Single-residue changes in a nanobody against a winged helix-turn-helix protein

The target was a winged helix-turn-helix domain-containing protein from the Rhizobium/Agrobacterium group.

Target sequence: MTTKIERIRQHFLSGRSLTQLEAIGLYGAFRLAARVHELKASGMKIDTKMKEDPNGSPYAEYSLRSARVR

Starting nanobody, numbered sequentially rather than by an antibody scheme: EVQLVESGGGLVQPGGSLRLSCAASGFTFNSRMVIGWVRRAPGKGEELVAYLDLSDGSTSYADSVKGRFTISADISKNTAYLQMNSLRVEDTAVYYCAKLVRSFSGGEIFFAYWGQGTLVTVSS

Predicted structure:
């Protein structure tokens, strides 16, 4: 049985971003920020992008760090 | 625990060569992985200098290193390599081995994990 943190790890390793609402809907994970903190402590390179919903309220979108060639 | 340990850095004269190694632990190289080398020069951001997609063997190189650097992997040793030839002063940097992932759409590469790095100094 895969834990919620392992499901979230696999989500990022598939190359997709994740928000708190998506984490609830996909994985039943109500504390995404805590899980992201744990994953970063394990060495994952997770960045946070602050976005706004249609009502102007801010929310976090988490993703792996882009590896753009420069 | 996922770990990437780089080795092989050092001081070398311009025109010289070095071979960096990256020993992986906590996971096994497989045909669904992308492995790369990232460098960070003093006062500069990260530069992905090379990556190898183990699924099809394809490679990609930054323009700054094309024709001089070669990425490879030995799956049986769980180790990746960067052969650096014709080194220049501007190649001086800390070099990190990285486990990478492609975006779901396939158009973008992300860093999943880095090692602690190995210093390469090119100085005349």
């Amino acid at each position: 049985m895969t834990t919620k943190i392992e499901r979230i790890r696999q989500h990022f390793l598939s190359g997709r971003s994740l928000t708190q609402l998506e984490a609830i809907g996909l994985y039943g994970a109500f504390r995404l920020a805590a899980r992201v903190h744990e994953l970063k402590a394990s060495g994952m390179k997770i960045d946070t992008k602050m976005k706004e919903d249609p009502n102007g309220s801010p929310y976090a979108e988490y993703s792996l760090r882009s590896a753009r060639v420069r | 625990e996922v770990q990437l340990v780089e080795s092989g850095g050092g001081l070398v004269q311009p025109g010289g060569s070095l071979r960096l190694s990256c020993a992986a632990s906590g996971f096994t190289f497989n045909s669904r992985m992308v492995i790369g080398w990232v460098r960070r020069a003093p006062g500069k951001g990260e530069e992905l200098v090379a990556y190898l997609d183990l699924s099809d063997g394809s490679t990609s190189y930054a323009d700054s290193v094309k024709g001089r650097f070669t990425i490879s992997a030995d799956i049986s040793k769980n180790t990746a390599y960067l052969q650096m030839n014709s080194l220049r002063v501007e190649d001086t940097a800390v070099y990190y081995c990285a486990k990478l992932v492609r975006s779901f759409s396939g158009g973008e590469i992300f860093f999943a994990y880095w090692g602690q790095g190995t210093l390469v100094t090119v100085s005349s």

Every structure and every effect on binding described here was predicted by computer, and none was measured.

The first mutant changed Phe110 to Asp in CDR3, the nanobody's third binding loop. The phenylalanine had rested against the target's Gly15 and its strand residues Leu64, Arg65 and Ser66. This mutant ranked far worse than the starting design, which remained the current lead. No reliable binding pose emerged, probably because a short, charged side chain covered little of that surface and was costly to strip of water.

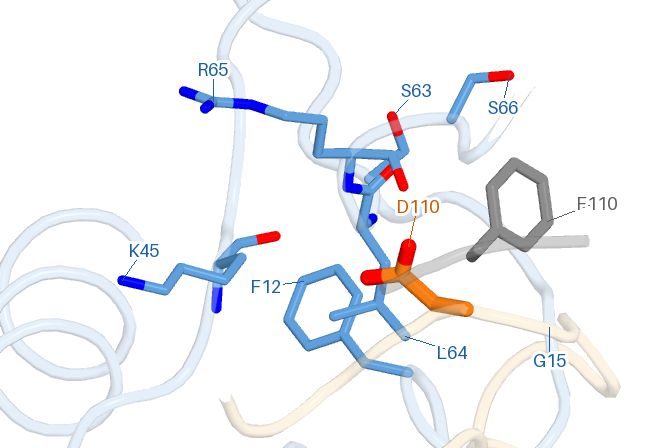
Phe110 to Asp, overlaid on the earlier pose near Gly15, Leu64, Arg65 and Ser66, with the old side chain gray, the new one orange and target residues blue. Dashes in these pictures mark polar contacts in a single prediction; the description keeps to bonds found in a majority of the models.

Phe104 to Asp altered a CDR3 residue that lay against the target's Arg16 and shared a backbone hydrogen bond with its Gly15. Predicted binding was essentially unchanged, and the change was not kept. The aspartate only grazed target Ser14, while the nanobody's Tyr51 gained contact with target Val69. Either the original contacts mattered little or the new one made up for them.

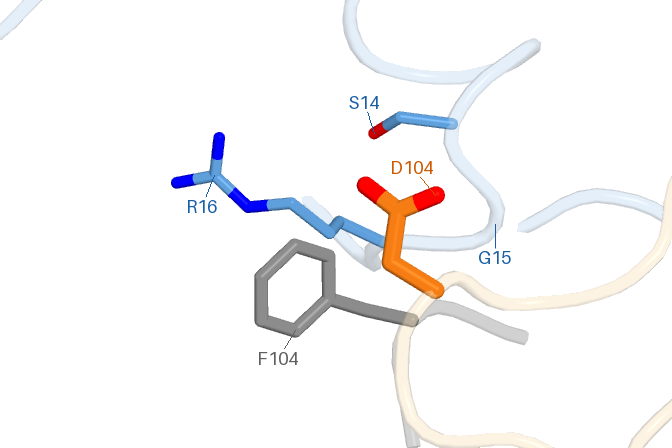
Phe104 to Asp, beside target Ser14, Gly15 and Arg16.

Next came Ile109 to Asp, at a CDR3 position that touched target Ala67 and hydrogen-bonded to it, backbone to backbone. The change was predicted to diminish binding greatly and was dropped. The nanobody could no longer be placed with confidence. Aspartate has the same backbone groups as isoleucine, so the loss suggested that the side chain helped hold this stretch in position.

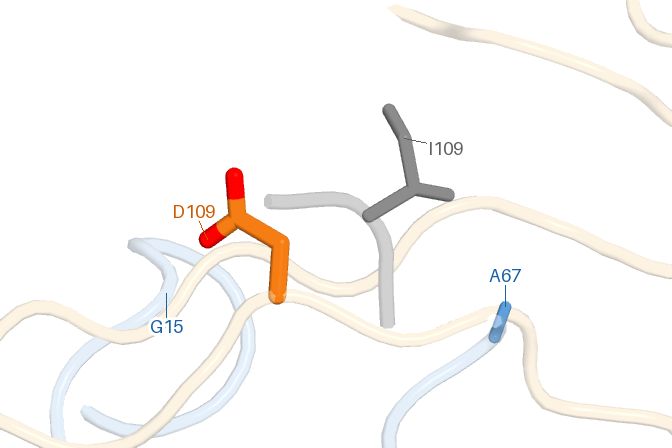
Ile109 to Asp, overlaid on the earlier pose with target Gly15 and Ala67.

Ser103 to Thr added a methyl group to a CDR3 residue that only brushed the target's Ser14 and Gly15. It ranked worse, so serine stayed. There was no trustworthy pose to explain the result, although threonine branches close to the backbone and may have restricted the shape of the loop.

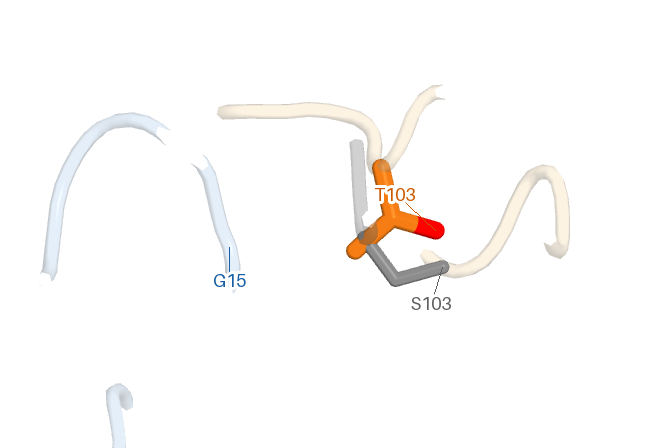
Ser103 to Thr, near target Gly15.

Phe110 to Tyr put a hydroxyl on the ring that sat against target Gly15, Leu64, Arg65 and Ser66. The mutant ranked about level with the current lead and was set aside. Tyrosine met the same residues, so the hydroxyl was apparently accommodated without adding anything useful.

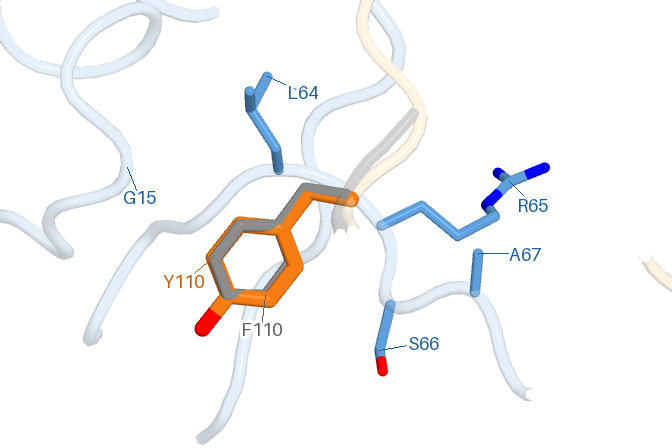
Phe110 to Tyr, with target Gly15 and Leu64 through Ala67.

Phe104 to Tyr made the same substitution at the residue that leaned on target Arg16 and bonded to the backbone of Gly15. It had no clear effect on predicted binding, and phenylalanine was retained. Both interactions survived, as suited a change that preserved the ring and the backbone.

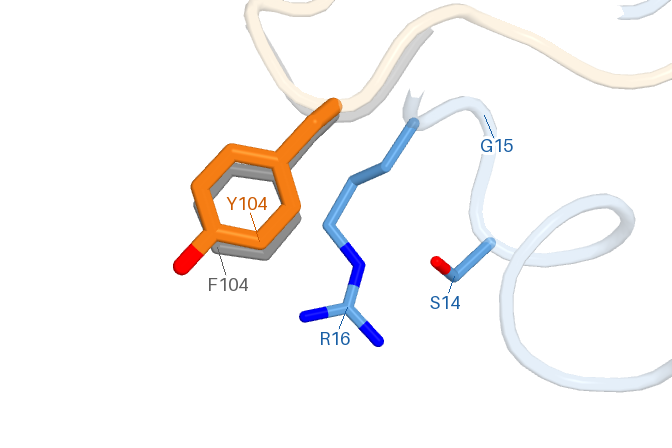
Phe104 to Tyr, beside target Ser14, Gly15 and Arg16.

Phe110 to Leu exchanged the ring lying on target Gly15, Leu64, Arg65 and Ser66 for a smaller, branched side chain. This was predicted to boost binding, and the mutant became the current lead. Leucine kept Gly15, Leu64 and Ser66 but let go of Arg65. Taken with the aspartate and tyrosine results, this suggested a site that favored nonpolar side chains and fitted a compact one more comfortably than a ring.

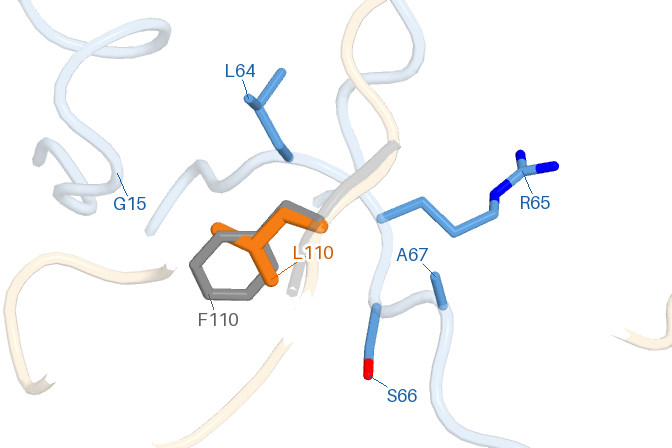
Phe110 to Leu, with target Gly15 and Leu64 through Ala67.

With Leu110 in place, the next mutant changed Tyr113 to Trp. This CDR3 tyrosine had hydrogen-bonded to target Arg9 and lain against Gly43 and Met44. The mutant ranked worse and was discarded. Tryptophan sat elsewhere on the target, against Arg65, Ser66 and Ala67, with a backbone hydrogen bond to Arg65. The nanobody's Val101 lost contact with target Leu13, and its Ala112 lost a backbone bond to target Lys45. The larger ring probably did not fit the old site and shifted the loop's alignment.

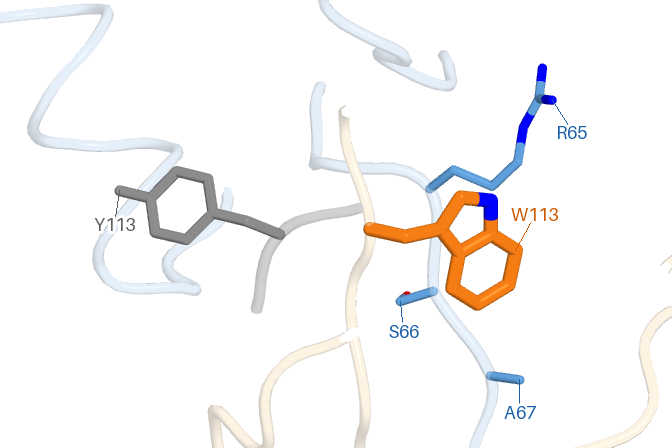
Tyr113 to Trp, with the old nanobody overlaid on the new pose near target Arg65, Ser66 and Ala67.

Phe111 to Tyr involved a CDR3 residue that contacted target Lys45, Arg65, Ser66 and Ala67 and paired with the Arg65 backbone through a hydrogen bond. Ranking better, this mutant took over as the current lead, now carrying Leu110 and Tyr111. Its contacts were the same and did not explain the gain.

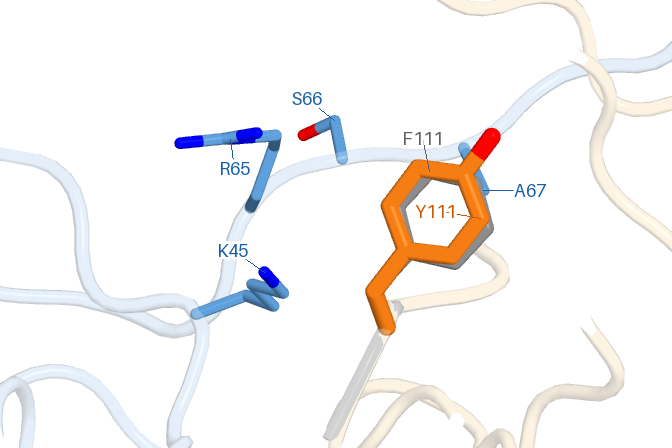
Phe111 to Tyr, among target Lys45, Arg65, Ser66 and Ala67.

In CDR1, Val34 to Ile enlarged a residue with no consistent contact with the target. The ranking hardly moved, and valine stayed. Isoleucine made no lasting contact either, so the extra carbon probably lay too far from the interface to matter.

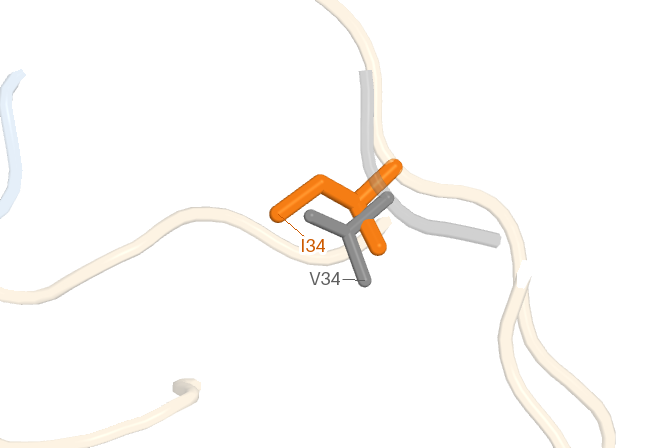
Val34 to Ile, with no target residue near enough to show.

Phe104 to Tyr was then tried on the current lead, where the phenylalanine still touched target Arg16 and bonded to the Gly15 backbone. Predicted binding stayed about the same, so the change was not adopted. Tyrosine again preserved both interactions, and the changes at 110 and 111 had apparently created no role for its hydroxyl.

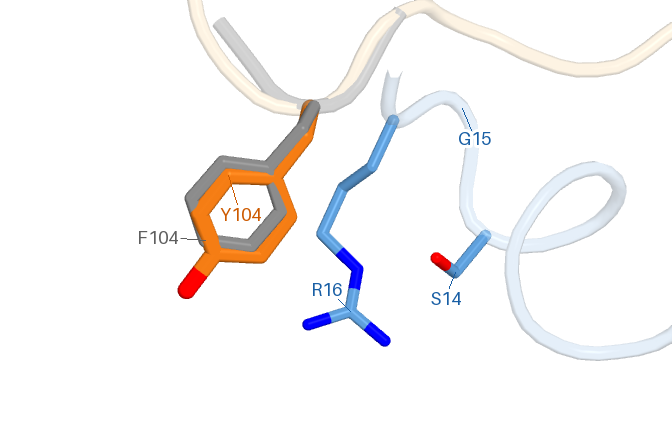
Phe104 to Tyr, with target Ser14, Gly15 and Arg16.

Val101 to Ala trimmed a CDR3 side chain that rested on Leu13, in a target helix. The mutant ranked alongside the current lead without replacing it. Alanine made only glancing contact with target Leu13 and Leu64, which suggested that the valine's hydrophobic contact had contributed little.

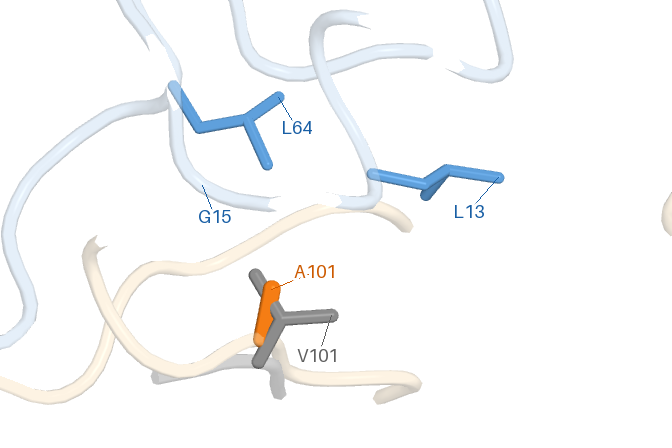
Val101 to Ala, near target Leu13, Gly15 and Leu64.

Tyr111 to Asn placed a small amide where the ring had spanned target Lys45, Arg65, Ser66 and Ala67. A large drop in binding was predicted, and the change was rejected. No dependable pose was found. Asparagine was probably too short and polar to cover the hydrocarbon stems of the lysine and arginine or to shelter the nearby backbone hydrogen bond.

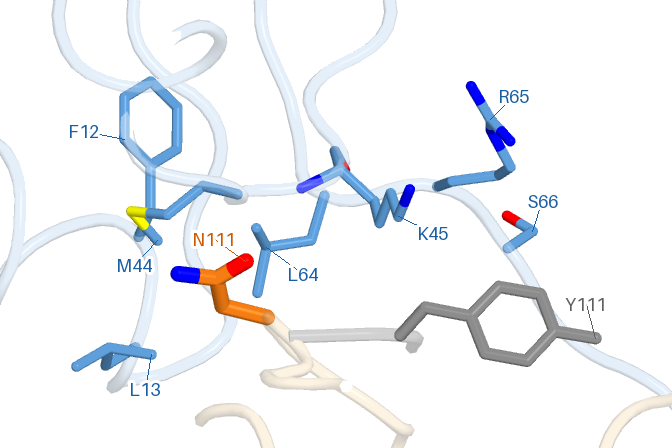
Tyr111 to Asn, overlaid on the earlier pose near target Lys45, Leu64, Arg65 and Ser66.

Tyr51 to Ser removed a CDR2 ring that had no stable contact with the target in the current lead. This mutant ranked worse, and tyrosine was kept. Serine also lacked any regular contact, leaving the cause unclear. The ring may have supported neighboring loops or occasionally reached target Val69, as it had in the Asp104 mutant.

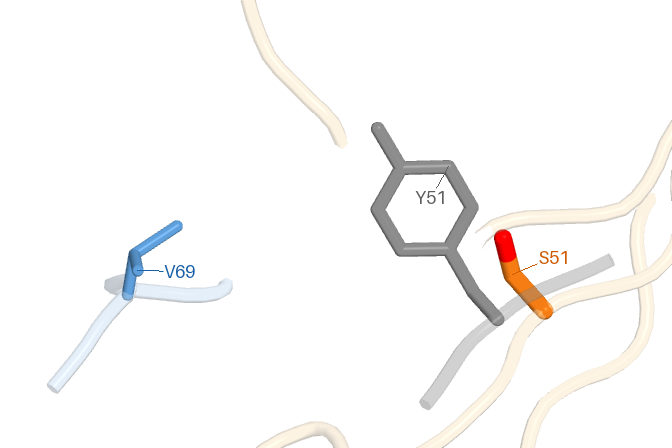
Tyr51 to Ser, with target Val69.

Tyr111 to Leu put an aliphatic side chain in place of the ring touching target Lys45, Arg65, Ser66 and Ala67. The change was predicted to boost binding and joined Leu110 in the current lead. Leucine retained Lys45 and Arg65, including the backbone bond, but gave up Ser66 and Ala67. Nanobody Ala112 gained contact with target Leu64, while Ile109 no longer nestled against target Ala67. Since phenylalanine, tyrosine and leucine all far outranked asparagine, the position seemed to need nonpolar bulk, and leucine may have supplied it while letting the loop settle closer.

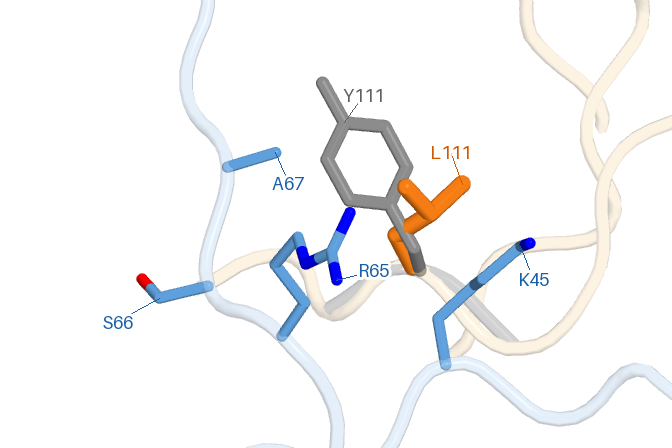
Tyr111 to Leu, among target Lys45, Arg65, Ser66 and Ala67.

Val101 to Ile lengthened the side chain that touched target Leu13. It was predicted to diminish binding and was not carried forward. Isoleucine reached both Leu13 and Leu64, but nanobody Ala112 lost its own contact with Leu64, and nanobody Glu108 lost a hydrogen bond to target Ser66. Because alanine had been tolerated, the likely problem was crowding that disturbed the rest of the loop.

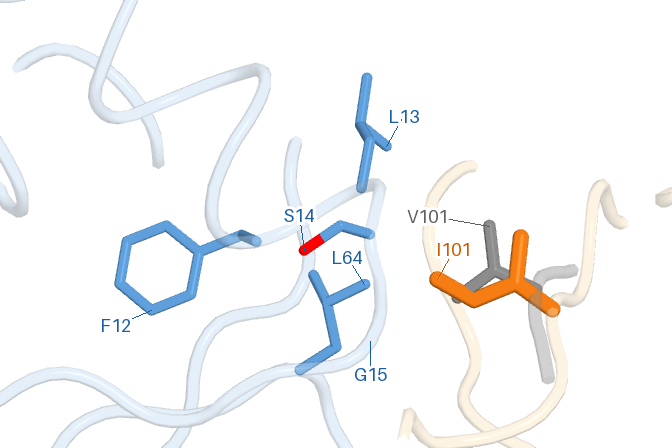
Val101 to Ile, near target Phe12 through Gly15 and Leu64.

The best design overall combined Phe110 to Leu with Phe111 to Leu, the latter reached by way of tyrosine. It ranked far better than the start, and its interface was predicted with confidence.

Final sequence: EVQLVESGGGLVQPGGSLRLSCAASGFTFNSRMVIGWVRRAPGKGEELVAYLDLSDGSTSYADSVKGRFTISADISKNTAYLQMNSLRVEDTAVYYCAKLVRSFSGGEILLAYWGQGTLVTVSS

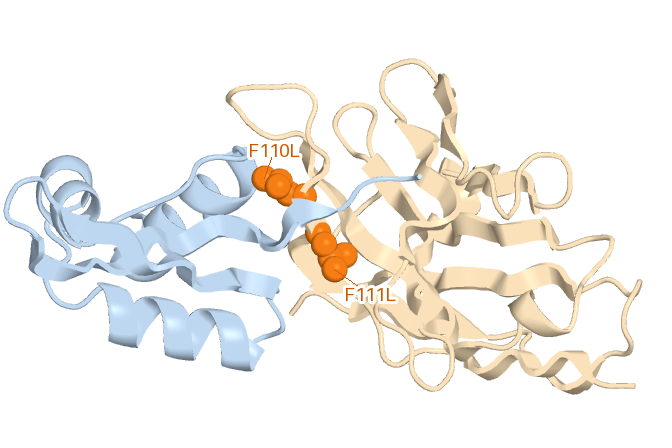
The whole final complex, with the target pale blue, the nanobody pale orange and the side chains that differ from the start as orange spheres.

The predictions favored a binder whose CDR3 lay along the target's strands, with the backbones of Ile109, Leu111 and Ala112 hydrogen-bonded to target Ala67, Arg65 and Lys45, respectively. Leucine was the preferred side chain among those tried at 110 and 111, even though the aromatic rings touched more of the target. Framework residues surrounded this core. Glu46 formed a salt bridge with target Arg65, Trp114 lay against target Lys45, and Leu48 and Asp63, together with Tyr51 of CDR2, held the target's tail from Ala67 to Arg70.

Elsewhere in the nanobody, the predictions favored a side chain no larger than valine at 101, serine over threonine at 103, and tyrosine at both 51 and 113. Position 104 accepted a ring or an aspartate, and position 34 accepted valine or isoleucine. The changes most to be avoided were short polar or charged residues at 109 to 111, followed by extra bulk at 101, 103 or 113. Despite its lysine and arginine, this part of the target appeared to call for paired backbones covered by well-fitted hydrophobic side chains.